# Nanobody changes at the cysteine loop of a TusA family sulfurtransferase

A cysteine followed by a proline, in a loop beside a helical face, marks the binding site on this TusA family sulfurtransferase from Myxococcota. The binder is a nanobody. All structures and effects on binding described here come from computation, not experiment.

Target: MAAHELDCKGLNCPMPIVRLSQAMRRLTAGEVIVIEADDPAFRADLEAWVRRFGHVIETFDAVTDRIVRATVKKS

Starting nanobody: EVQLVESGGGLVQPGGSLRLSCAASGRTDSIDYNGWFRQAPGKGRELVASISTRGGRTYYPDSVEGRFTISRDNAKRMVYLQMNSLRAEDTAVYYCAAFRFLEDSEVITYWGQGTQVTVSS

Computed backbone of the complex, before any changes:
Amino acid sequence: MAAHELDCKGLNCPMPIVRLSQAMRRLTAGEVIVIEADDPAFRADLEAWVRRFGHVIETFDAVTDRIVRATVKKS
Amino acid sequence: EVQLVESGGGLVQPGGSLRLSCAASGRTDSIDYNGWFRQAPGKGRELVASISTRGGRTYYPDSVEGRFTISRDNAKRMVYLQMNSLRAEDTAVYYCAAFRFLEDSEVITYWGQGTQVTVSS
Repeated sequence: MAAHELDCKGLNCPMPIVRLSQAMRRLTAGEVIVIEADDPAFRADLEAWVRRFGHVIETFDAVTDRIVRATVKKS
Repeated sequence: EVQLVESGGGLVQPGGSLRLSCAASGRTDSIDYNGWFRQAPGKGRELVASISTRGGRTYYPDSVEGRFTISRDNAKRMVYLQMNSLRAEDTAVYYCAAFRFLEDSEVITYWGQGTQVTVSS
């Protein structure tokens, strides 16, 4: 099972979600991708996006005061 | 299909203001975000403002926050960028963009042709 990772630090909404969606096209159901971002809006955008398209946020961690890391599973 | 046409670019002095407009036509009802990007010579395109179509939330990088304001007029199918306190480093071609998210994780991005903004004394 290959790890899939995205570095979206420095990007503002909607760009982290745009890149995540593009990366999801290469995954099959059940695979995960880890994404890092530091845009304050990222959490709300991610939550809305996964709810709309049926994906799952498995973990959401603060790496620093600004950087968050989320593990998202393709459903 | 969505078509975007920018207008309002020009030459302006440092400290000045300029308002860019983006006219949208076609199937605009499915757009999830509108945005403004800029590209200086030899650089990549960088987002300078975005707005969600649902709820109207706006987003800005630190470099322009407090100086630039994005807005939408849904009835006129217009997106605007108000640029205040302009600096030489804001010189770039500015592009209007629209993003549409689809069920198979597809993202369709629409781009305008660009409008030049030059900030020079």

Numbering runs sequentially along each chain, without an antibody scheme. Each step changes the incumbent, the best nanobody so far, and its changes are discarded unless said to carry forward.

## Step 1: T53V/D104G

T53 in CDR2 has no stable target contact, while D104 in CDR3 forms a salt bridge and a backbone hydrogen bond with target R25. The variant is predicted to bind more loosely than the incumbent. V53 finds no partner and G104 only grazes R25, so the missing charge pair is the likelier cause.

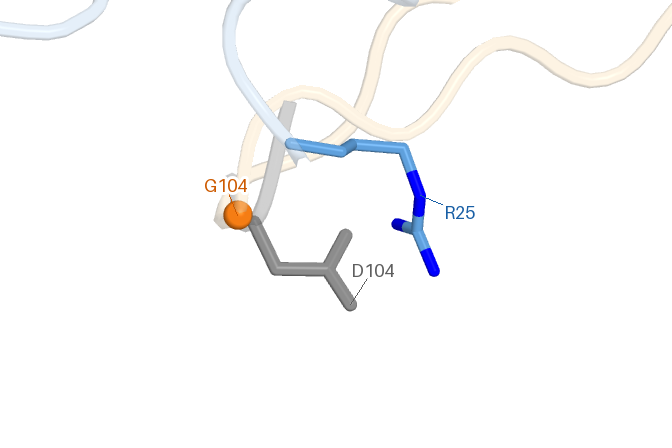
D104G beside target R25, with the old side chain gray, the new residue orange and the target's residues blue. In every panel, a dashed line is a polar contact in that particular model; the text counts only contacts that most of the models share.

## Step 2: Y33F/V107L

Y33 in CDR1 rests on target C13 and P14 and hydrogen-bonds to D45; V107 in CDR3 lies against target V18. Computed binding comes out far weaker, with no reliable placement of the nanobody. Phenylalanine lacks the hydroxyl and leucine needs more room, but neither can be singled out.

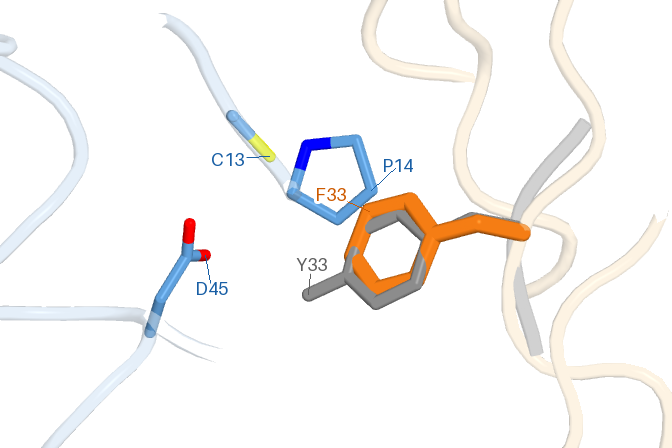
Y33F with target C13, P14 and D45.

## Step 3: D32T/R57K/V107T

D32 in CDR1 forms a salt bridge with target R52, R57 in CDR2 brushes target A44, and V107 covers target V18. Predicted affinity sinks far below the incumbent's, and the binding geometry is uncertain. The threonines remove a charge and put a hydroxyl on a nonpolar contact, either of which could be costly.

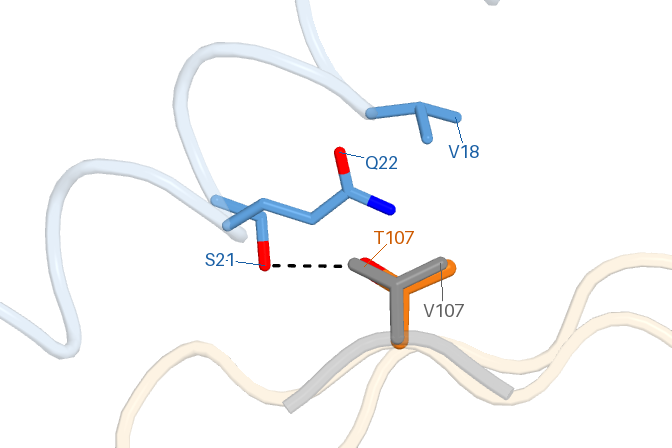
V107T with target V18, S21 and Q22.

## Step 4: Y33L/S50A/L102F

Y33 meets target C13, P14 and D45, S50 in CDR2 hydrogen-bonds to the target's C13 backbone, and L102 in CDR3 skims target F53. The modelled variant binds much worse and has no dependable orientation. Stripping a ring and two hydroxyls from around the cysteine loop is a plausible cause.

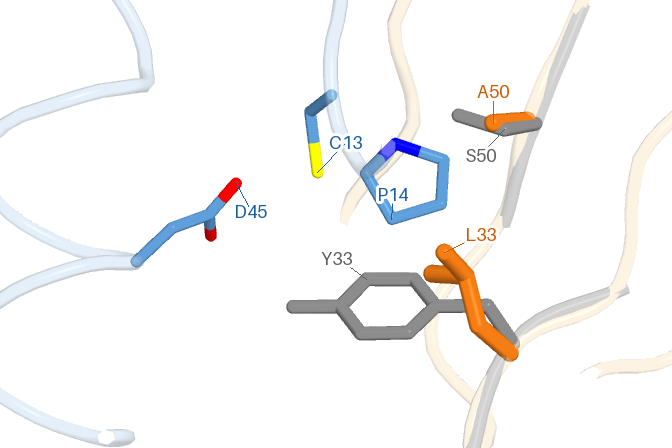
Y33L/S50A laid onto the earlier design's pose, with target C13, P14 and D45.

## Step 5: F101G/E103R

F101 in CDR3 nestles among target I17, V18, S21, W49 and F53, with its backbone hydrogen-bonded to R52. Nearby E103 leans on target F53. The variant is expected to bind far less avidly, and no convincing complex emerges. Glycine would leave a largely hydrophobic pocket empty, while arginine brings positive charge near target R52.

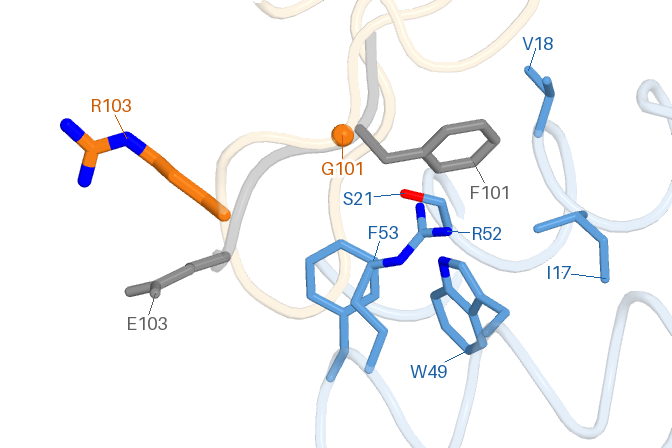
F101G/E103R with target I17, V18, S21, W49, R52 and F53.

## Step 6: D32E/Y59E

D32 pairs with target R52, and Y59 in CDR2 lies on target C13 and A41 while hydrogen-bonding to D45. The prediction classes these changes as affinity-lowering. E32 keeps the salt bridge, but E59 retains only the C13 contact and sits near target D39, suggesting repulsion. Farther off, nanobody S105 gains a hydrogen bond to target H55 and D104 loses its bonds to target R25.

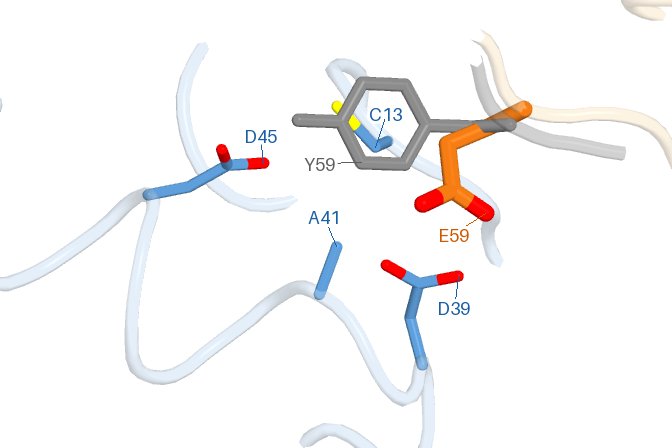
Y59E with target C13, D39, A41 and D45.

## Step 7: S52N/E103Y/T109I

S52 in CDR2 and T109 in CDR3 make no lasting target contact, while E103 lies against target F53. Binding is predicted to be tighter, and all three changes carry forward.

Y103 still meets F53, and an aromatic ring plausibly suits that surface better than a carboxylate. N52 grazes target D45 and I109 grazes target V18. Nanobody Y60 gains a backbone hydrogen bond to target N12, while Y33 slips off target C13. The credit cannot be divided among the changes.

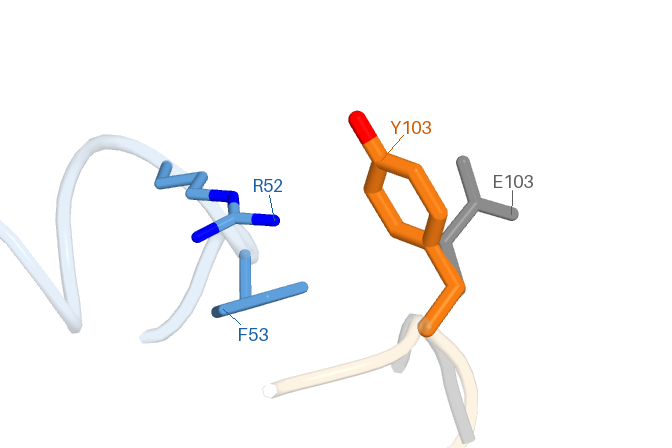
E103Y with target R52 and F53.

## Step 8: Y33F/F101I/S105A

Y33 now contacts target P14 and D45, and F101 fills the pocket by target W49. S105 in CDR3 lies along target M24 and R25, with a backbone hydrogen bond to S21. Computed binding comes out much weaker, without a trustworthy arrangement. Isoleucine may fill the pocket poorly, though the two lost hydroxyls could also matter.

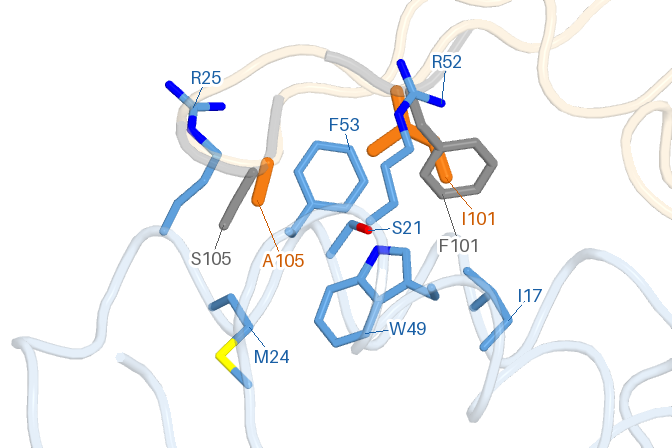
F101I/S105A with target I17, S21, M24, R25, W49, R52 and F53.

## Step 9: S50V/S105D

S50 hydrogen-bonds to the backbone of target C13, and S105 sits against target S21, M24 and R25. Predicted affinity drops far below the incumbent's.

D105 keeps the serine's contacts and adds a hydrogen bond to target H55 and a salt bridge to K74. V50 touches target C13 and P14 but cannot make the serine's hydrogen bond. Nanobody Y33 regains C13, yet framework F37 and L47 leave target M15 and N12, and Y59 loses its bond to target D45. These losses cluster around the cysteine loop, making valine the likelier cause.

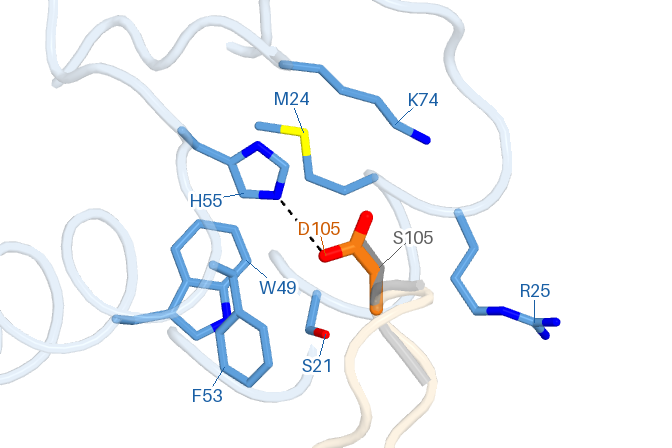
S105D with target S21, M24, R25, W49, F53, H55 and K74.

## Step 10: D32L/Y103M

D32 holds its salt bridge to target R52, and Y103 rests on target F53. The modelled variant binds far worse. L32 touches both target residues and M103 stays on F53, but nonpolar contact apparently does not replace the charge pair. Nanobody F101 also loses its backbone bond to R52, and F37 leaves target M15.

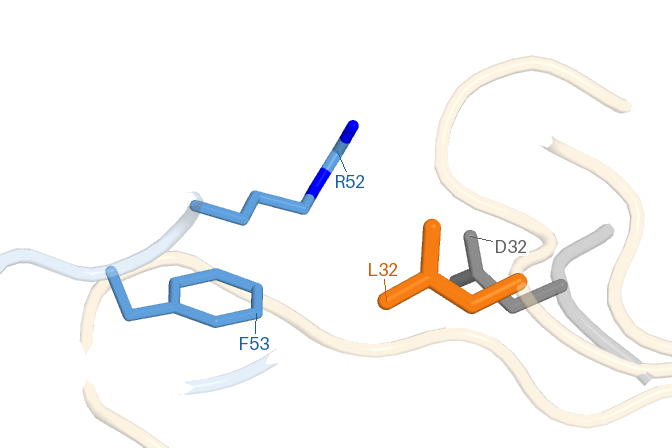
D32L with target R52 and F53.

## Step 11: R54F/Y103R

R54 in CDR2 sits near the like-charged target R52, while Y103 covers target F53. The variant is expected to bind less avidly. F54 only brushes target D45, and R103 makes faint contact with target S21 and F53. Nanobody D104 gains contacts with target S21, W49 and F53, as S105 loses its bond to S21 and F37 leaves target M15. Poorer packing may outweigh any relief from repulsion.

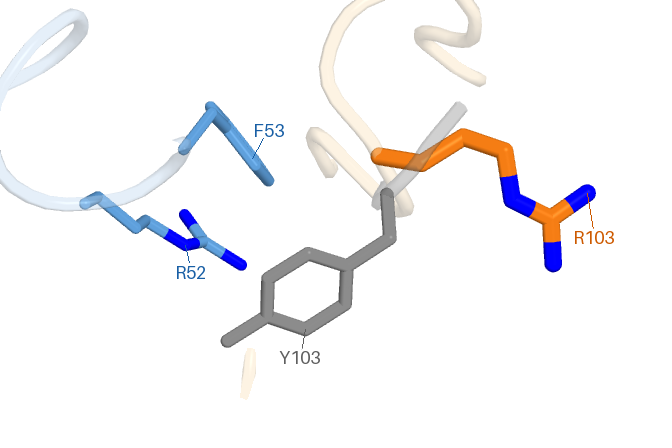
Y103R with target R52 and F53.

## Step 12: D32W/E106T

D32 pairs with target R52, and E106 in CDR3 lies against target R25. The prediction marks this variant as strongly affinity-lowering. W32 leans on target R52 and F53, and T106 hydrogen-bonds to R25. Nanobody F37, Y60 and F101 lose their links to target M15, N12 and R52, respectively. Removing acids beside two target arginines probably costs more than the new contacts return.

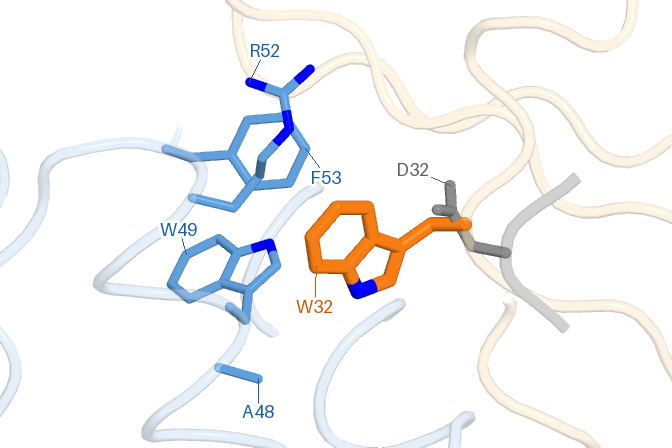
D32W with target A48, W49, R52 and F53.

## Step 13: S50Y/F99T

S50 bonds to the backbone of target C13, while F99 in CDR3 covers target P14, M15 and V18. Predicted binding is far looser, and the nanobody's position is unresolved. Tyrosine may crowd the loop, and threonine offers little surface to the hydrophobic patch.

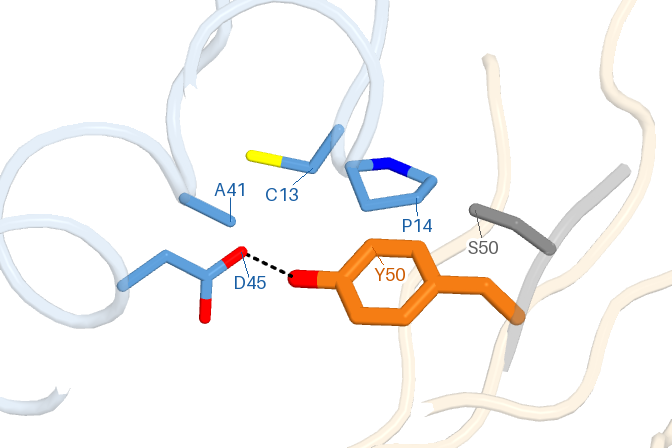
S50Y with target C13, P14, A41 and D45.

## Step 14: Y59L/V107I

Y59 contacts target C13, A41 and D45, and V107 rests on target V18. Computed binding comes out far weaker, again without a reliable complex. Leucine may not reproduce the flat ring's fit, or isoleucine may be too large against the helix.

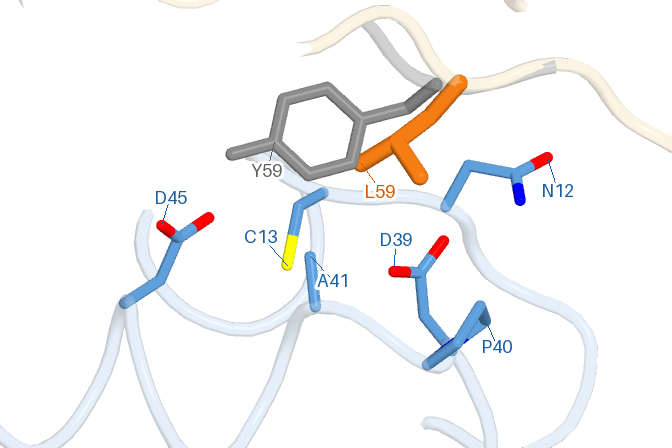
Y59L with target N12, C13, D39, P40, A41 and D45.

## Step 15: F99I/S105D

F99 spans target P14, M15 and V18, and S105 meets target S21, M24 and R25. Predicted affinity rises above the incumbent's, and both changes carry forward.

D105 again adds bonds to target H55 and K74, this time with nanobody S50 intact. I99 touches only P14, but nanobody L47 picks up M15 and Y33 returns to target C13. The gain comes despite Y33 and Y59 losing their hydrogen bonds to target D45, and Y60 its bond to target N12. The new salt bridge is a plausible driver, though neither change is tested alone.

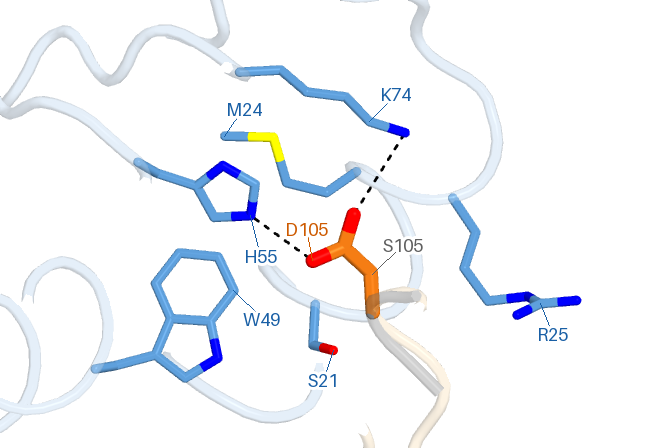
S105D with target S21, M24, R25, W49, H55 and K74.

## Step 16: I99M/D104E/V107E

I99 touches target P14, D104 pairs with target R25, and V107 lies on target V18 and Q22. The modelled variant binds much worse and cannot be placed with confidence. A charge against V18 looks unfavorable, although the longer side chains at 99 and 104 may contribute.

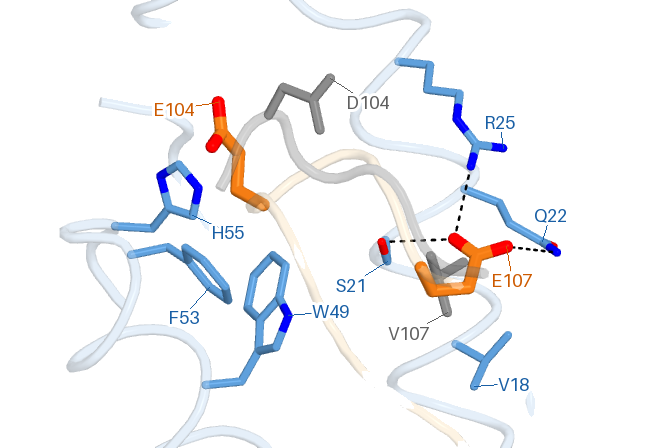
V107E/D104E with target V18, S21, Q22, R25, W49, F53 and H55.

## The resulting design

The best design comes from step 15 and carries S52N/F99I/E103Y/S105D/T109I. It is predicted to bind far better than the starting nanobody, with a confidently modelled interface.

Final nanobody: EVQLVESGGGLVQPGGSLRLSCAASGRTDSIDYNGWFRQAPGKGRELVASINTRGGRTYYPDSVEGRFTISRDNAKRMVYLQMNSLRAEDTAVYYCAAIRFLYDDEVIIYWGQGTQVTVSS

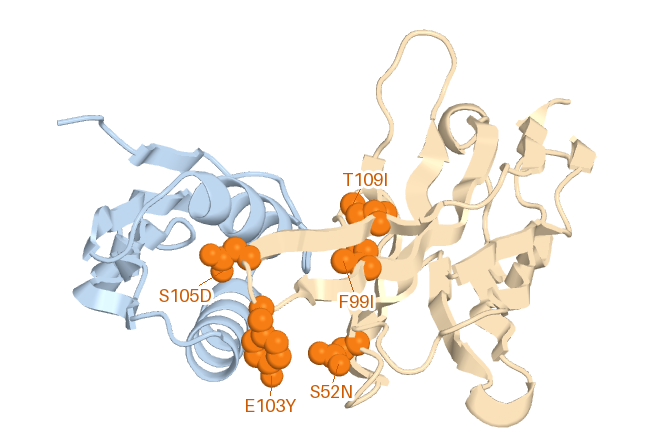
The final complex, with the target pale blue, the nanobody pale orange and side chains that differ from the start as orange spheres.

## What this target wants

Every step combines changes, so these preferences are inferences. The predictions favor acidic nanobody residues facing the target's positive charges: D32 at R52, D104 at R25, and D105 at K74 and H55. On the helical face, they favor aromatic F101 in the pocket by target I17 and F53, Y103 against F53, and compact, nonpolar V107 on target V18.

Around target N12 to M15, the predictions favor a small hydrogen-bonding S50, tyrosines at 33 and 59, and hydrophobic I99, backed by framework F37 and L47. The tyrosines' packing seems more important than their hydrogen bonds to target D45, which the final design lacks.

The predictions argue against removing the acid at nanobody position 32 or 104, shrinking F101, crowding position 50, or placing negative charge near target D39. Even modest replacements of V107 appear only in variants predicted to bind far worse.